The target is an ArsR family transcriptional regulator from Chthonomonas.

Target sequence: MNDLLLFAKAISDPIRLRILYALREGELCVCELADALELRQSTLSTHLQIIRQAGLVQTRREGRWVYYALEPATRPLLDELFAAYRASLEADRRLKRDAERIQQRLAMRECGCCVLGFYQLDRGGGEER

Starting minibinder: SHRILEAFERVLEESGLREEQRRRFRRFLERFEDEELMKNPPAVKAAGEVAANLLEGTDDEDYEAIAEGALRFARVLRRRF

Computed backbone of the complex, before any changes:
Amino acid sequence: MNDLLLFAKAISDPIRLRILYALREGELCVCELADALELRQSTLSTHLQIIRQAGLVQTRREGRWVYYALEPATRPLLDELFAAYRASLEADRRLKRDAERIQQRLAMRECGCCVLGFYQLDRGGGEER
Amino acid sequence: SHRILEAFERVLEESGLREEQRRRFRRFLERFEDEELMKNPPAVKAAGEVAANLLEGTDDEDYEAIAEGALRFARVLRRRF
């Protein structure tokens, strides 16, 4: 029961849902997440802490960057979430923009690693949904 | 009875949705009954909160898909927890 409440808190915020959805196809470093989702570093850090405390992500450090990936032990539950709302998630304009920006950041990697810092992409006016 | 609607009612009241959005969401849910969901209010609340966030960002045409997703995910959470 306590695990349900931690999970519920983690997924109930639109920014945290965007972060989890962004990670569904692979790991992203903190700078890629901030740039793709158009989030301030402090805002992203706060949300990632809540997601990590719920056990939904794992981290690894490579060089000066921390990479986030969905936790394999809880991934099936997140897949059920994504499946239940799939049509709406795929149609969501903000999630589509996030996905486009993620692809742009992945194209900037060298040897599969994030080498550029924060805020490499053009910002489109900063909606916080 | 509209037990599923009652389970979502608090989430709808606490959401940032407009009254028109809430009314359309509630009207769709009136077609369904699931007594087992009433036994796990936190599961219904969690699924409803995701639904409310998606409805806030959508045009008018996704209400049925989002409400159906909320029911399905609430059932997943009830089964899991």

All structures and binding outcomes described here are computational predictions, and none has been measured.

Round 1 makes E49S+N53Y+L54E+I66K, which underperforms the starting design in silico by a wide margin. Originally, binder E49 rests against target S12, binder N53 hydrogen-bonds to the S12 backbone and touches target P14, and binder L54 and I66 meet target Y85 and S88, respectively. The variant cannot be placed reliably on the target. Charging two hydrophobic contacts and replacing a hydrogen-bonding amide could each do harm, but their effects cannot be separated. The starting design remains the parent.

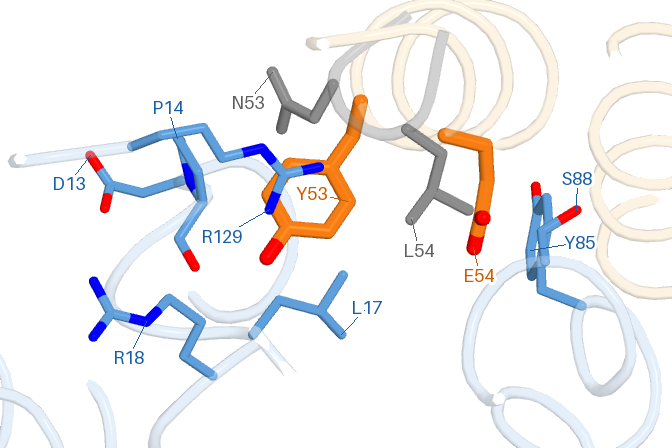
N53Y and L54E overlaid on the parent's pose near target P14, Y85 and S88, with old side chains gray, new ones orange and target residues blue. These views use one predicted model apiece and draw its polar contacts as dashes; the description keeps to bonds found in a majority of the models.

Round 2 tries M38T, and it outperforms the parent in silico. Neither methionine nor threonine holds a steady target contact from this position in binder helix 3. Nearby, binder P42 gains a contact with target M1, which may reflect a small shift at the start of helix 4, but the contacts offer no firm explanation. M38T is carried forward.

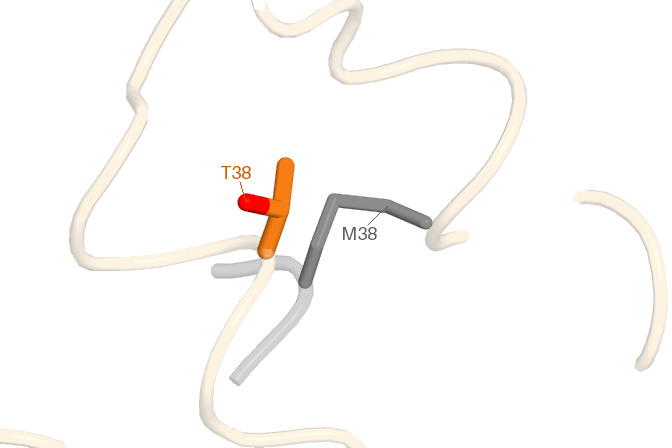
M38T, with no target residue close enough to draw.

In round 3, I66T falls far below the parent's computed performance. The isoleucine, in binder helix 5, lies against target S88, whereas the threonine variant has no dependable binding pose. Threonine keeps the branched shape but is smaller and more polar, so the position probably needs hydrophobic bulk, either to meet the target or to hold the binder's helices together. I66 stays.

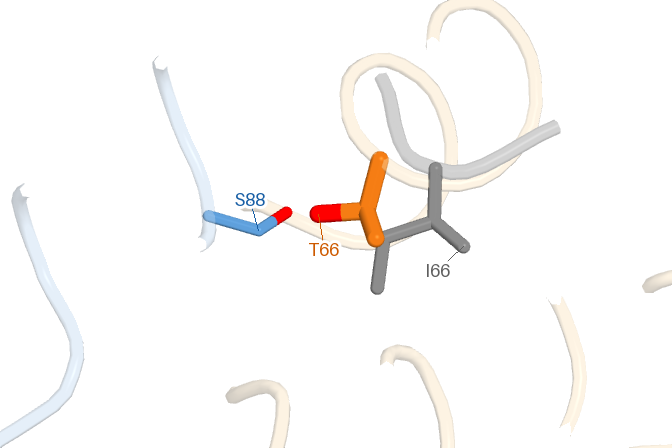
I66T overlaid on the parent's pose beside target S88.

Round 4 tests F73L, which performs about as well as the parent in silico. From helix 5, the phenylalanine reaches a largely hydrophobic patch formed by target F7, I11, L77, E80, L81, A84 and Y85. Leucine retains only target L81 and Y85, and binder P42 loses target M1. A smaller nonpolar side chain apparently fills enough of the site, even with a much narrower reach. The parent keeps F73.

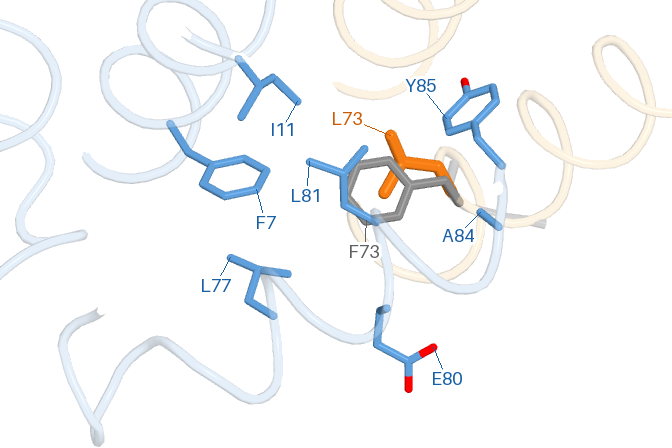
F73L among target F7, I11, L81 and Y85.

Round 5 combines A47I+V50W+L54F+A70L and heavily underperforms in silico. In the parent, all four binder positions meet target Y85: A47 through a backbone hydrogen bond, and the others through packing, with V50 also reaching target I11 and L81. The variant yields no trustworthy complex. Every mutation adds bulk around the same tyrosine, so crowding is a likely cause, though no single change can be blamed. None is kept.

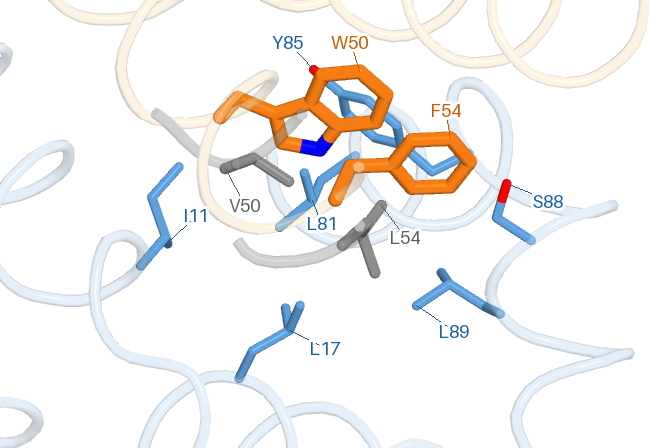
V50W and L54F overlaid on the parent's pose near target I11, L81, Y85 and L89.

With V76T, round 6 comes out level with the parent in silico. The valine in binder helix 5 touches target E80. Threonine, of similar size, preserves that contact and adds a hydrogen bond to the same glutamate, while binder P42 loses target M1. The new bond brings no evident benefit, perhaps because it only replaces bonds to water. V76 is retained.

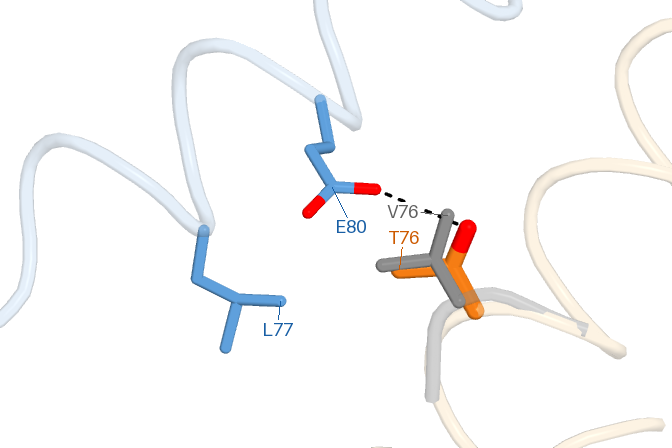
V76T beside target L77 and E80.

Round 7 introduces E19D+R27Q+V76I+R80Y, and the variant greatly underperforms in silico. Binder positions 19 and 27, in helix 2, have no steady target contact before or after. In helix 5, I76 still touches target E80, and Y80 keeps the arginine's contact with target L77 while adding packing and a hydrogen bond to target E80. Other gains include a hydrogen bond from binder E49 to target S12 and a salt bridge from binder R79 to target E80, but binder A70 loses target Y85. These mostly added contacts do not explain so large a decline, and the set is discarded.

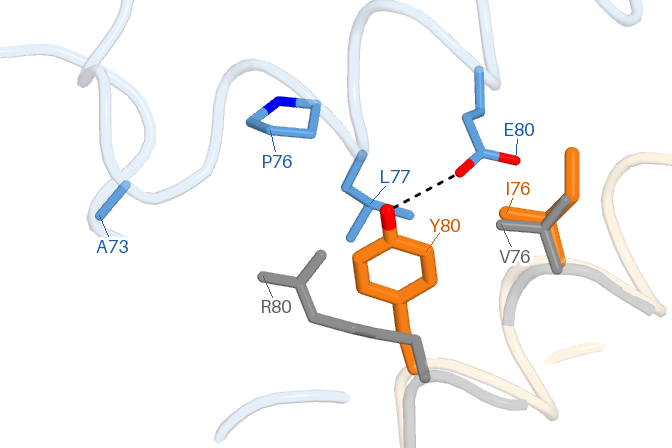
R80Y and V76I near target A73, P76, L77 and E80.

Round 8 makes R80M, leaving predicted performance essentially unchanged. Methionine lies against target L77 as arginine does, suggesting that the binder can do without a positive charge here. Binder P42 again loses target M1 at no apparent cost, which argues against that contact as the reason for the gain in round 2. The parent keeps R80.

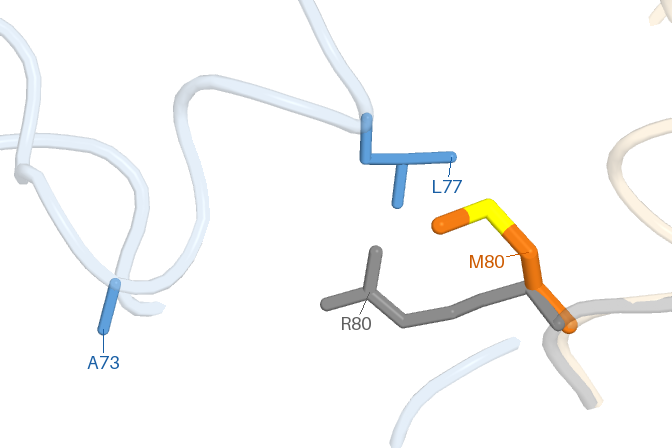
R80M beside target A73 and L77.

In round 9, G69F underperforms severely in silico. The glycine in binder helix 5 only grazes target A84 and Y85, and with phenylalanine the binder has no reliable placement. A sparse contact need not mean spare room: the helix probably passes too close to the target here to admit a ring. G69 stays.

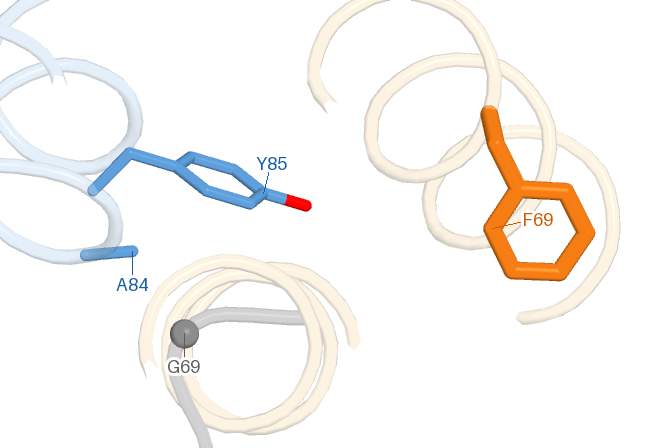
G69F overlaid on the parent's pose beside target A84 and Y85.

Round 10 tests F73Y, which trails the parent by a large margin in silico. Phenylalanine sits among target F7, I11, L81 and their neighbours, but the tyrosine variant gives no credible pose. The only addition is a hydroxyl at the ring tip, which may lack either room or a hydrogen-bonding partner in this hydrophobic site. The mutation is dropped.

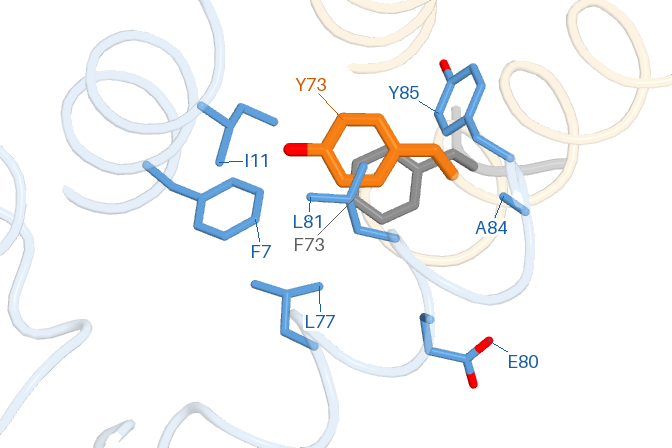
F73Y overlaid on the parent's pose among target F7, I11, L81 and Y85.

Round 11 brings together A47R+F73M+L77Y+F81V, a set that strongly underperforms in silico. Besides the contacts of binder A47 and F73 around target Y85, the parent has binder L77 against target L4 and F7, and its terminal F81 against target D3, L4 and L77. The variant's contacts cannot be assigned with confidence. A long charged side chain near target Y85 and a reshaped hydrophobic face are both plausible causes, but the round isolates neither. The parent is unchanged.

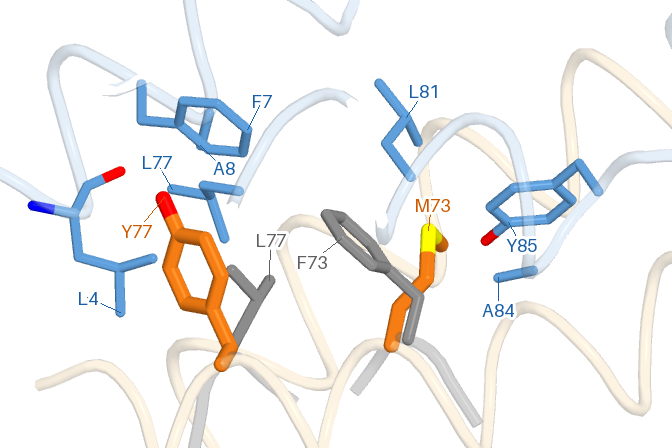
F73M and L77Y overlaid on the parent's pose near target L4, F7, L81 and Y85.

Round 12 tries F73K and lands far behind the parent in silico. No well-defined complex takes the place of the ring's packing with target F7, I11 and L81. Lysine would bring a charge into mostly nonpolar surroundings, and nearby target E80 apparently cannot make up for it. F73 is kept.

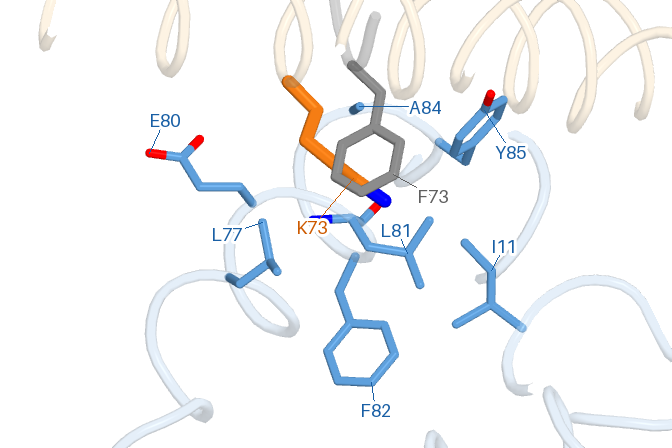
F73K overlaid on the parent's pose near target I11, E80, L81 and Y85.

In round 13, F73W underperforms the parent sharply in silico. The variant's placement is too uncertain to say whether tryptophan keeps any of the phenylalanine's contacts. Its ring system is larger and carries a polar NH. With leucine tolerated and tyrosine, lysine and tryptophan all costly, the site seems to need a fully nonpolar side chain no larger than phenylalanine. The parent stands.

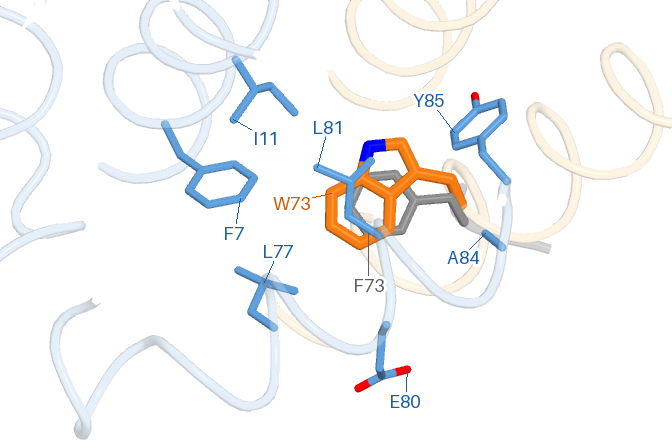
F73W among target F7, I11, L81 and Y85.

Round 14 makes P42I+E49D+G57N+D62M, and the combination outperforms the parent in silico. At the start of binder helix 4, I42 touches target L4 and L5, where proline meets M1 and L4. Binder D49 keeps the contact with target S12. Two binder positions without steady contacts now reach the target: N57 brushes target D92 and R93, and M62 lies against target A87 and S88. Binder D59 also gains a salt bridge with target R93. The benefit may come from extending the interface, although it cannot be assigned to any one mutation. All four pass into the new parent.

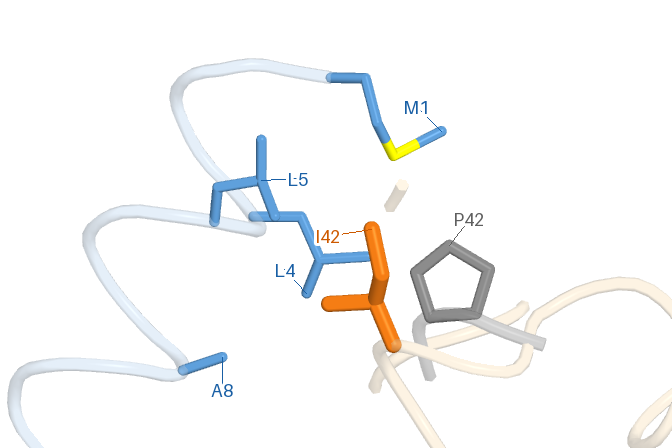
P42I near target M1, L4, L5 and A8.

Round 15 applies A47G+N53F+R72Q+F81E, with a steep drop in computed performance. In the parent, binder N53 and R72 hydrogen-bond to the backbones of target S12 and A84, respectively. The backbone of binder A47 bonds to target Y85, and binder F81 covers target D3, L4 and L77. No convincing pose emerges for the variant. Lost hydrogen bonds, a helix loosened by glycine, or a negative charge beside the target's aspartate and leucines could each contribute. The set is not carried forward.

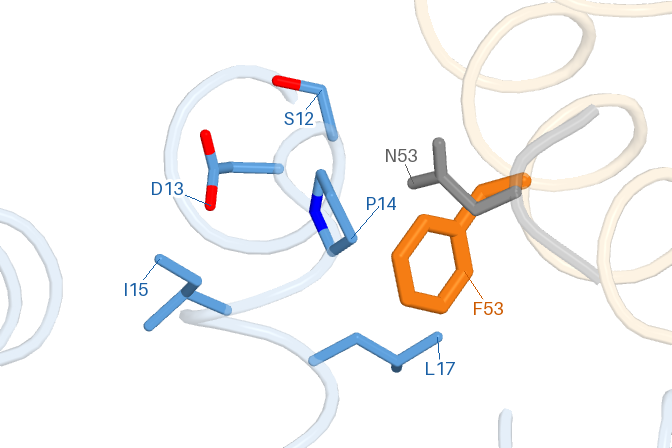
N53F overlaid on the parent's pose near target S12, D13 and P14.

Round 16 tests E64P, which outperforms the parent in silico. Neither residue makes a lasting target contact from this spot early in binder helix 5. Elsewhere, binder L54 and N57 settle against target D92, and N57 forms a backbone-to-backbone hydrogen bond with target R93, while binder V50 loses target L81. Proline is often tolerated in the first turn of a helix, and its rigidity may help position the preceding loop and the end of helix 4. E64P joins the parent.

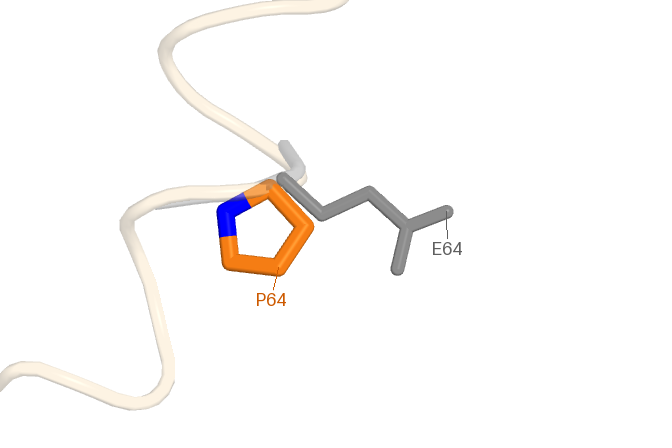
E64P, with no target residue within drawing range.

In round 17, R78L underperforms in silico. This position in binder helix 5 has no steady target contact with either side chain. Binder V50 regains target L81, but binder L54 loses target D92 and binder T58 loses target A91. The effect looks indirect, possibly a slight shift in how the binder sits that pulls its loop away from the target. R78 is retained.

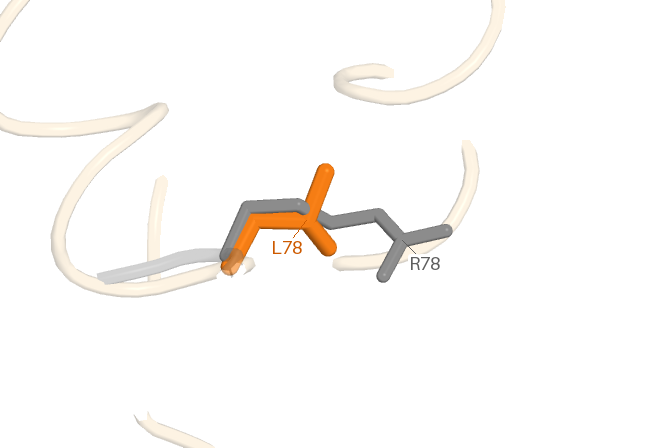
R78L, with no target residue near enough to show.

The best design is the one from round 16. It carries M38T+P42I+E49D+G57N+D62M+E64P and far outperforms the starting design in silico, with a confidently predicted interface.

Final sequence: SHRILEAFERVLEESGLREEQRRRFRRFLERFEDEELTKNPIAVKAAGDVAANLLENTDDEMYPAIAEGALRFARVLRRRF

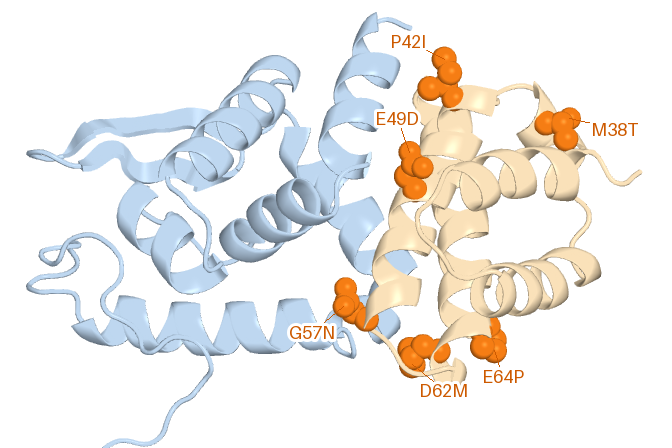
The whole final complex, with the target pale blue, the binder pale orange and side chains that differ from the start as orange spheres.

The predictions favor a binder whose helices 4 and 5 present a close-fitting hydrophobic face to target L4, F7, I11, L81 and Y85. Single mutations give the firmest guidance: binder position 73 suits phenylalanine or leucine, position 66 prefers isoleucine to threonine, and position 69 appears to need a small residue. Evidence from contacts and combined mutations is less direct, but supports keeping small alanines at binder 47 and 70, nonpolar side chains at 50, 54, 77 and 81, and an asparagine at 53 to bond with the backbone of target S12.

The modelled gains come from around this core. The favored design sets binder I42 against target L4 and L5, and reaches the target stretch from A87 to R93 with nonpolar M62, polar N57 and T58, and acidic D59. Binder T38 and P64 help without steady contacts of their own, and R78 is likewise preferred to leucine. Binder positions 76 and 80 accept threonine and methionine, respectively, without predicted benefit. The predictions argue against polar or charged groups in the hydrophobic face, a ring larger than phenylalanine at binder 73, and added bulk around target Y85.